# Mutating a minibinder against a blue copper domain protein

Target: MLNKLKFAFISLMAAGLSFCLGNVSTAYDEPPATVIVQVIALGAPIEHADVSVGDNSDTTGHNGNKVFQVHRGTYTVSCSGPHGGSGSTEITVNPGEITQVTFDLGAEGLHASGGH

Starting binder: QPPARFTFRKLRSDGGDDARARVRYLREQDRRDFAIDPLEDYVEERARAAGDDDPDAERIYRRIYDMSNEELLALAEEAGLPDAVEALRRAQ

Structure prediction before any mutation:
């Protein structure tokens, strides 16, 4: 289930743009939901935080964000800071929705970053 | 009770142009960050080859996140990094 969706995400992006003509009748015919995961610590953006939406994982960019596109469903959204701090929550998303989840890791998220 | 360490906001499509523009901007920034990672390595290798005190390499390293997409594209082409070039073209 999850592995199949993860592999199909990349292939479906390329194929779905080319073949939106009715050969496939699945939930992928509806517009995806978008999840913005933002990680901050005391107002400062946290780069290189590990973030996930369900089985889709990545790291935050220099602005502290990462964008995921997923089909409708309920997902665990989680983060782990490169210097400490973590969190998780559960969200339910619908087609075409844009949802932002913001994690503030507090002082723990900043602790080691200023050392260099 | 202390404040939650998490906040959760569902962005609505009435500000839909604003929310979609934010998503588009953030995805462009992700493509830009993808290109910057190997460019930082390139600049660090140049600095190592010329010595750690090379002011040109250090200056580029400090500026790399402030460079325009056009400037980054030129640097990626000089560095011979086709994946970075492709990412930057898609970020425009």
């Amino acid at each position: 289930m999850l592995n199949k969706l993860k592999f199909a995400f990349i292939s479906l992006m390329a194929a779905g743009l080319s073949f939106c003509l009715g050969n496939v009748s699945t939930a992928y015919d509806e517009p995806p939901a978008t999840v913005i995961v933002q990680v901050i610590a005391l107002g400062a953006p946290i780069e290189h935080a590990d973030v996930s939406v369900g089985d889709n994982s990545d790291t935050t960019g220099h602005n502290g964000n990462k964008v995921f596109q997923v089909h409708r469903g309920t997902y665990t959204v989680s983060c782990s800071g490169p210097h400490g701090g973590s969190g998780s929550t559960e969200i339910t998303v619908n087609p075409g929705e844009i949802t932002q989840v913001t994690f503030d890791l507090g002082a723990e998220g900043l602790h080691a970053s200023g050392g260099h | 009770q202390p404040p939650a360490r998490f906040t959760f906001r569902k962005l609505r499509s009435d500000g839909g142009d604003d929310a979609r523009a934010r998503v588009r901007y953030l995805r462009e920034q992700d493509r830009r960050d993808f290109a910057i990672d190997p460019l930082e390595d390139y600049v660090e290798e140049r600095a190592r080859a010329a010595g750690d005190d090379d002011p040109d390499a250090e200056r580029i390293y400090r500026r790399i996140y402030d460079m325009s997409n056009e400037e980054l594209l030129a640097l990626a082409e000089e560095a011979g990094l086709p994946d970075a070039v492709e990412a930057l073209r898609r970020a425009q």

The target is a blue (type 1) copper domain-containing protein from Planctomycetota, or possibly one domain of it. The 92-residue binder lays its strand alongside target Ile98 to Asp104, pairing backbone to backbone. Its first helix covers target Thr34, Ile36 and Asn65 to Gln69, and its second reaches target His62.

Every structure and binding effect here is computed, not measured. Each mutant is compared with the parent sequence, the best design so far. Residues are the binder's unless assigned to the target.

## L11I, R20D, R22F and D37N

Is binding impaired by these mutations?

Result: Yes, it is predicted to weaken.

Phe22, in the first helix, still lies against target Ile36 but cannot supply arginine's hydrogen bond to target Gln100. Loop residue Ile11 also loses leucine's packing there, so losing hold of this glutamine may be the cost. Asp20 and Asn37 only graze the target.

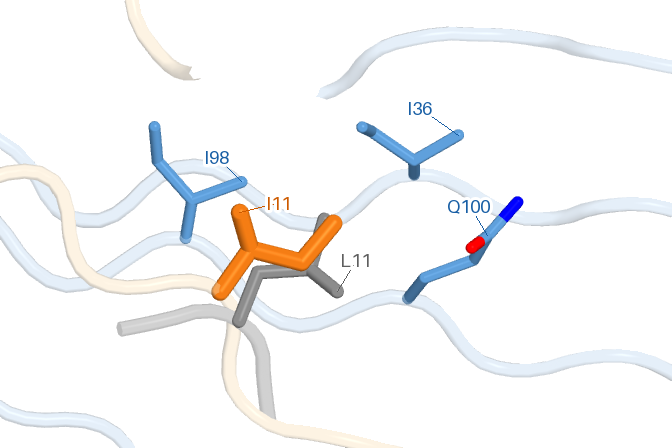
L11I near target Ile36, Ile98 and Gln100, with the old side chain gray, the new one orange and target residues blue. In every panel, a dashed line is a polar contact in that particular model; the discussion ignores those that don't recur across predictions.

## R9L, R27K and Y65F

What happens to binding with this set?

Result: Very little; the prediction is roughly unchanged.

Leu9 keeps the strand's backbone bond to target Gln100. Lys27, like arginine, packs against target Val67 and hydrogen-bonds to target Gln69. Phe65 still meets target His62, suggesting that tyrosine's hydroxyl is dispensable. The parent sequence stays.

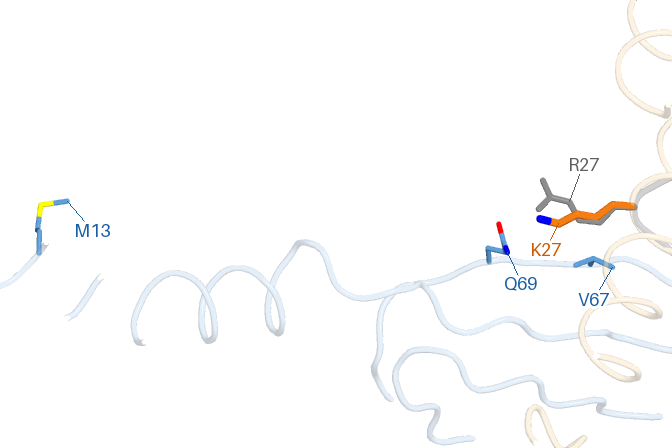
R27K near target Val67 and Gln69.

## R5V, R12K, R20S and V23L

Are these mutations beneficial, detrimental or neutral?

Result: Detrimental, as modelled.

Val23 sits among target Thr34, Ile36 and Ile98. The longer leucine trades both isoleucines for target Val67, while helix neighbours Arg22, Arg27 and Asp30 lose packing, which suggests a poorer fit. Val5 keeps its backbone bond, and positions 12 and 20 make little contact.

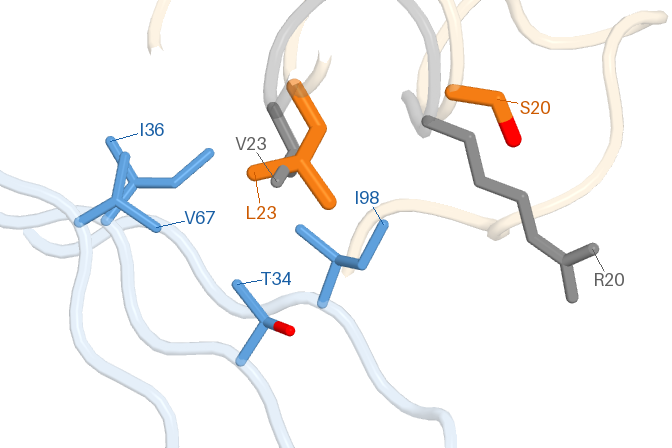
V23L and R20S with target Thr34, Ile36, Val67 and Ile98.

## F8Y, A19M and D30N

Would these mutations disrupt binding?

Result: No, predicted binding looks about the same.

The pose moves, however. Tyr8 leaves phenylalanine's place against target Ile91, Thr99 and Val101, and hydrogen-bonds to target Thr89. The strand's pairing slips by two residues. Asn30 exchanges a salt bridge to target Lys66 for bonds to the target backbone, while Met19 still packs against target Ile98. None is kept.

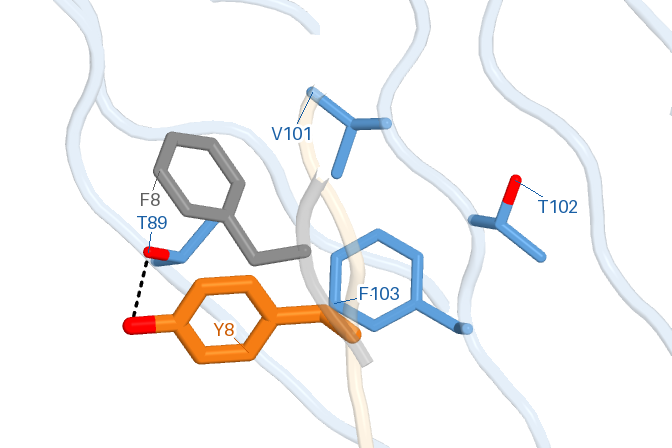
F8Y near target Thr89, Val101 and Phe103, with the old binder laid onto the new pose.

## F8I, R9Q, L26V and Y65N

Would this set help or hurt the interaction?

Result: It is expected to hurt.

Of phenylalanine's partners, Ile8 retains only target Ile91, and the small, polar Asn65 nearly loses target His62. Gln9 keeps its backbone bond. Val26 still meets target Ile36, Asn65 and Val67, though the shorter side chain may fit less snugly. No single cause is isolated.

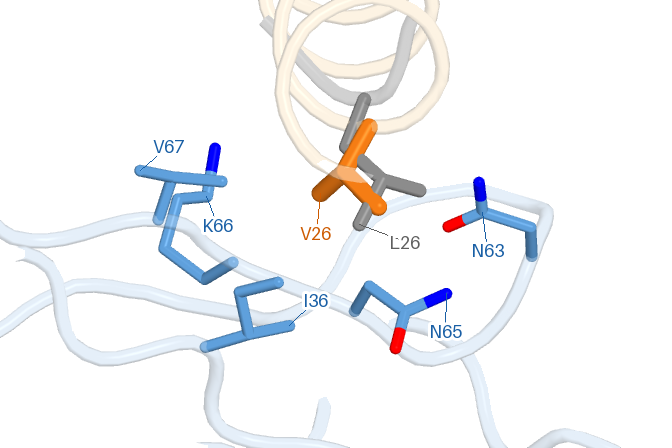
L26V among target Ile36, Asn65 and Val67.

## F6A, V23I and D30A

Do these mutations impair binding?

Result: Yes, predicted binding falls sharply.

No reliable pose emerges, so only the old contacts offer clues. The alanines remove the ring resting on target Gly87 and Phe103 and the charge paired with target Lys66, while Ile23 adds bulk to a packed position. Any of these could contribute.

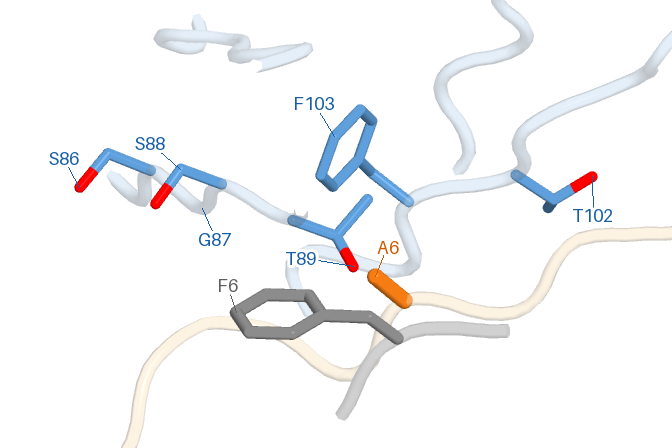
F6A near target Gly87, Thr89 and Phe103.

## F8V, A49E and I64L

Is binding impaired by this combination?

Result: Not at all; it is predicted to improve.

Val8 packs only against target Ile91, and nearby Lys10 gains contact with target Thr99. Glu49 and Leu64 have no lasting target contact. Valine suits strands, but Ile8 made the same contact in a weaker mutant, so the contacts do not explain the gain. This becomes the parent sequence.

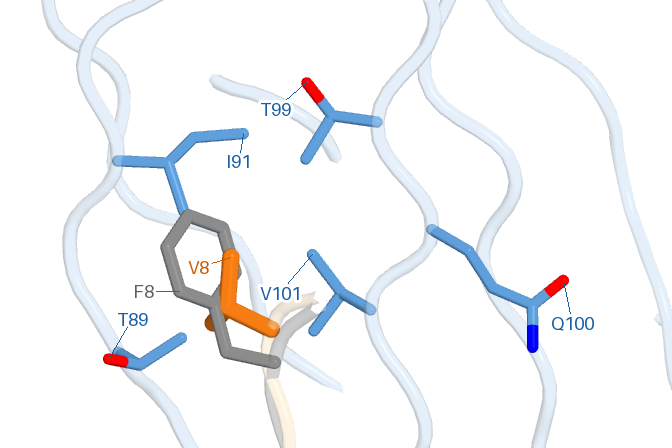
F8V near target Ile91, Thr99 and Val101.

## R22M, V23D, L26H and Y65F

What happens to binding with these mutations?

Result: It becomes much weaker in the model.

The binder cannot be placed with confidence. Asp23 and His26 replace hydrocarbon side chains that covered target Ile98, Ile36 and Val67, and burying polar groups there is probably costly. Met22 also gives up the bond to target Gln100. Phe65 was tolerated earlier.

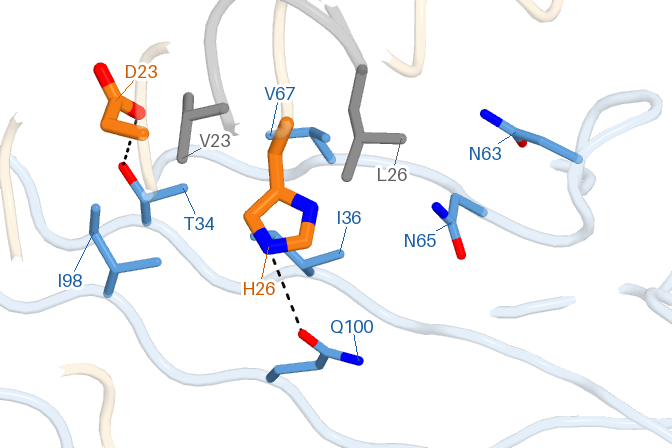
L26H and V23D with target Thr34, Ile36, Val67 and Ile98.

## T7I, R9L, A19T and D30E

Which label fits: beneficial, detrimental or neutral?

Result: Neutral, by prediction.

The longer Glu30 preserves the salt bridge to target Lys66 and adds packing against target Val67, while Thr19 settles against target Ile98. These gains may offset the backbone bonds that positions 7 and 9 lose to target Thr102 and Gln100. The parent sequence stays.

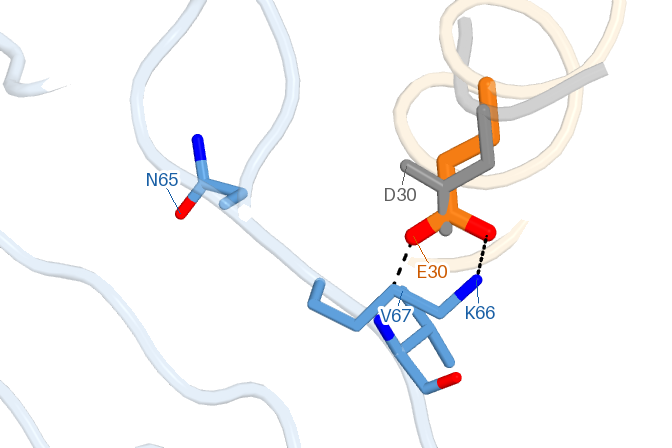
D30E beside target Asn65, Lys66 and Val67.

## R20M, R22A, L26A and R27M

Would this set disrupt binding?

Result: Yes, the predicted disruption is severe.

No dependable pose is found. Arg22 and Leu26 both covered target Ile36, and two alanines probably leave that hydrophobic patch underfilled. The methionines replace arginines that brushed target Ile98 and lay against target Val67; their effects cannot be separated out.

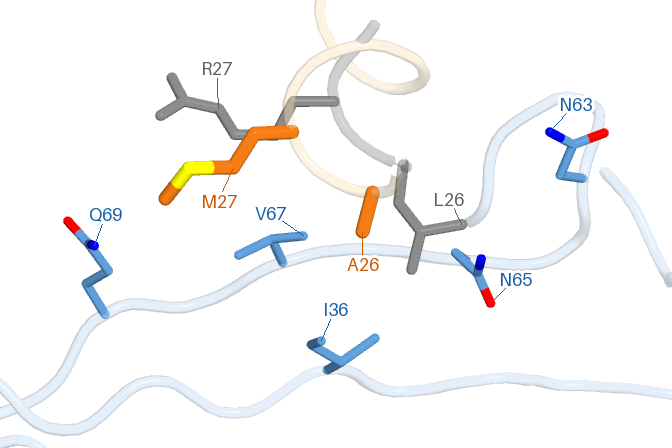
L26A and R27M with target Ile36, Asn65, Val67 and Gln69.

## Q1K, A4S, R9E and R22N

Would these mutations help or hurt?

Result: Hurt, according to the model.

Ala4, just before the strand, packs against target Phe103 and Leu105. Polar serine loses both, although it still bonds to the backbone of target Ser86. The short Asn22 loses target Gln100 and hardly reaches target Ile36. Either loss could matter. Glu9 keeps its backbone bond, and Lys1 only brushes target Glu108.

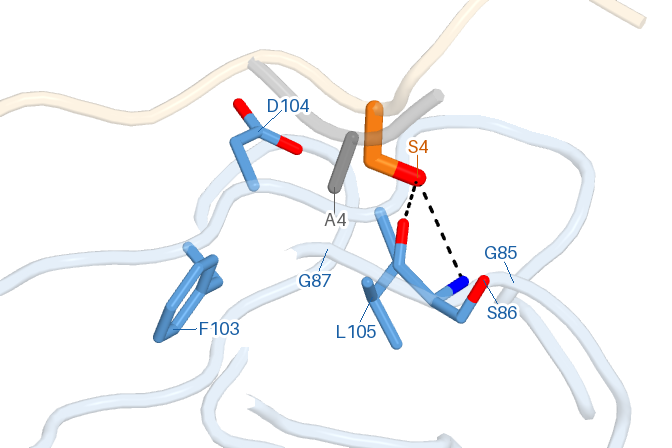
A4S near target Ser86, Phe103 and Leu105.

## A4I, F6R, R9E and R27G

Does this combination impair binding?

Result: Yes, a large loss is predicted.

The pose is too uncertain to read. Arg6 puts a charge where phenylalanine lay against target Thr89 and Phe103, and Ile4 may crowd alanine's place. Gly27 removes the side chain covering target Val67 and may loosen the helix. Glu9 alters a position that bound through its backbone.

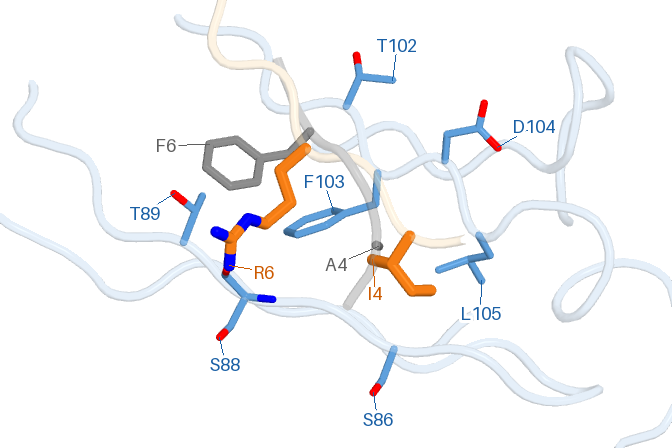
A4I and F6R near target Thr89, Phe103 and Leu105.

## K10E, R27K and Y65I

Is binding impaired by these mutations?

Result: No, it is predicted to hold roughly steady.

Reversing the charge at strand position 10 removes the salt bridge to target Glu97 and the bond to target Thr92. The pose shifts, with Thr7 replacing Arg5 opposite target Asp104, which perhaps compensates. Lys27 and Ile65 preserve packing against target Val67 and His62, respectively. None is carried forward.

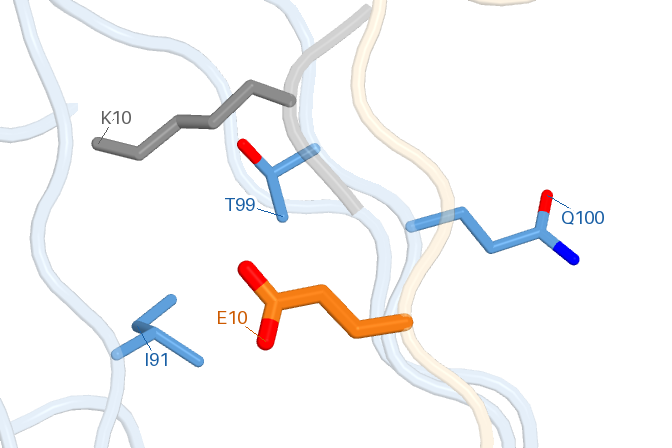
K10E near target Ile91, Thr99 and Gln100, with the old binder laid onto the new pose.

## R5D, F6N and L26D

What happens to binding with this set?

Result: Predicted binding drops steeply.

No trustworthy pose results. Asn6 and Asp26 put polar groups where hydrophobic side chains covered target Phe103, Ile36 and Val67, a likely mismatch on both the strand and the helix. Asp5 might also repel its partner, target Asp104.

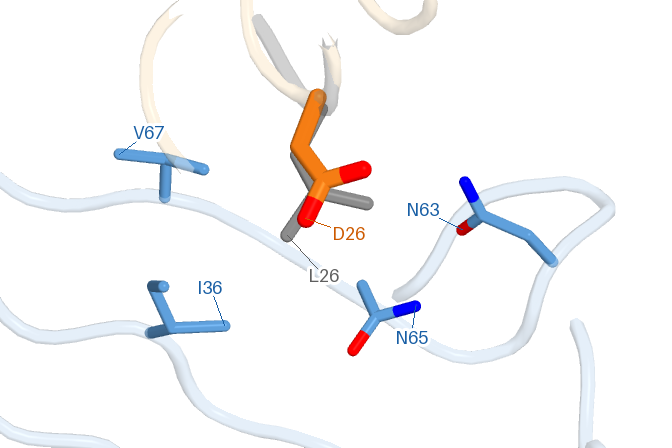
L26D near target Ile36, Asn65 and Val67, with the mutant laid onto the parent sequence's pose.

## R27M, D30N, Y61E and D66G

Is this set beneficial, detrimental or neutral?

Result: Beneficial, as computed.

Flexible, nonpolar Met27 extends its packing from target Val67 to target Gln69. Asn30 gives up the salt bridge to target Lys66, but its amide bonds to the backbone of both target Asn65 and Val67. In the second helix, Gly66 makes no lasting contact and Glu61 approaches the like-charged target Glu47.

Met27 and Asn30 each appeared earlier in mutants that did not improve, so neither earns the credit alone. All four mutations enter the parent sequence.

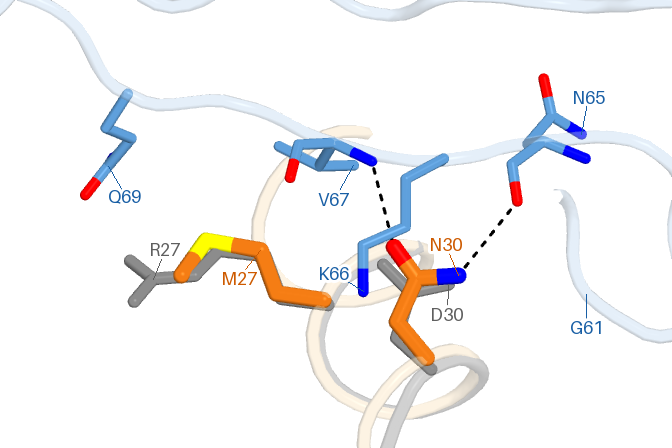
D30N and R27M along target Asn65, Lys66, Val67 and Gln69.

## P3M, R5K, T7K and Q29V

Would these mutations disrupt binding?

Result: Yes, heavily, in the prediction.

Lys5 and Lys7 retain the backbone bonds to target Asp104 and Thr102, while positions 3 and 29 remain at the fringe. The contacts do not account for so large a drop.

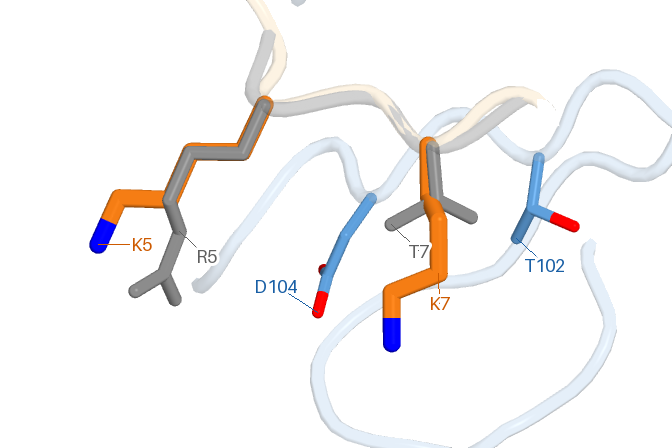
R5K and T7K opposite target Asp104 and Thr102.

## K10R, R12G and E40S

Would this combination help or hurt?

Result: Neither; predicted binding is about level.

Despite keeping the charge, Arg10 loses lysine's links to target Thr92, Glu97 and Thr99. Loop residue Gly12 gains a backbone bond to target Ile98, possibly compensating, and Ser40 stays off the interface. The parent sequence stands.

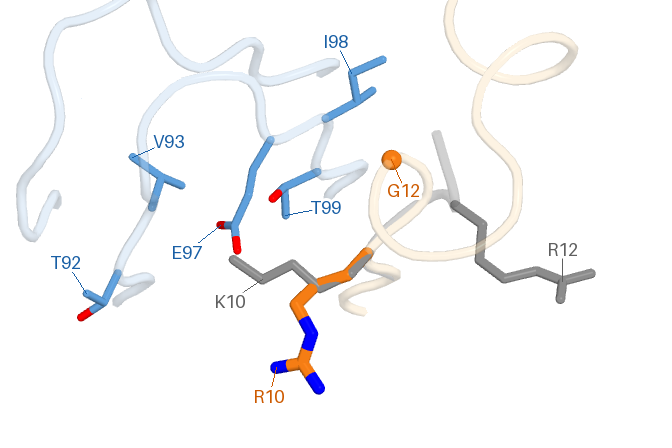
K10R and R12G near target Thr92, Glu97, Ile98 and Thr99.

## The resulting design

The best design carries F8V, R27M, D30N, A49E, Y61E, I64L and D66G. It is predicted to bind far better than the starting binder, with a confidently modelled interface.

Final sequence: QPPARFTVRKLRSDGGDDARARVRYLMEQNRRDFAIDPLEDYVEERAREAGDDDPDAERIERRLYGMSNEELLALAEEAGLPDAVEALRRAQ

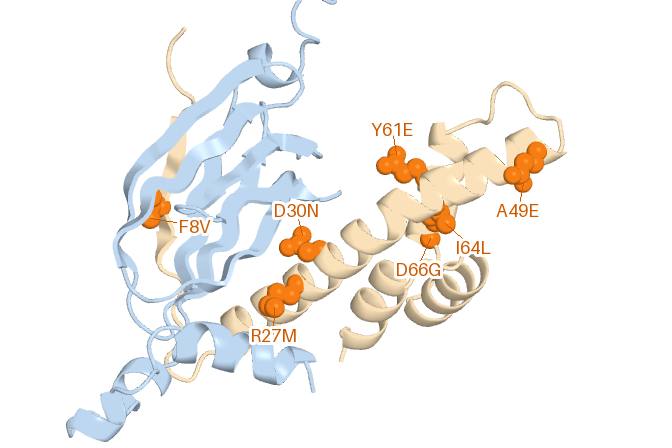
The final complex, with the target pale blue, the binder pale orange and side chains that differ from the start as orange spheres.

## What this target wants

Mutations always came in groups, so preferences at single positions are inferences.

The predictions favor a strand whose positions 5, 7 and 9, followed by Leu11, pair with the backbone of target Asp104, Thr102, Gln100 and Ile98. They favor a small nonpolar Ala4 and an aromatic Phe6 against target Phe103, with valine sufficient at position 8 against target Ile91. Lys10 reaches target Glu97, but that salt bridge appears replaceable.

On the first helix, they favor Arg22 bonding to target Gln100, compact Val23 against target Thr34 and Ile98, and Leu26 over target Ile36 and Val67. Position 27 suits a long side chain such as methionine, and position 30 a polar one such as asparagine that can bond to the target backbone. On the second helix, position 65 accepts aromatic or aliphatic side chains against target His62.

Above all, the predictions argue against polar, charged or much smaller residues at positions 6 and 26, and against replacing Arg22 or Val23. Every mutant that altered any of those four positions is predicted to bind more weakly.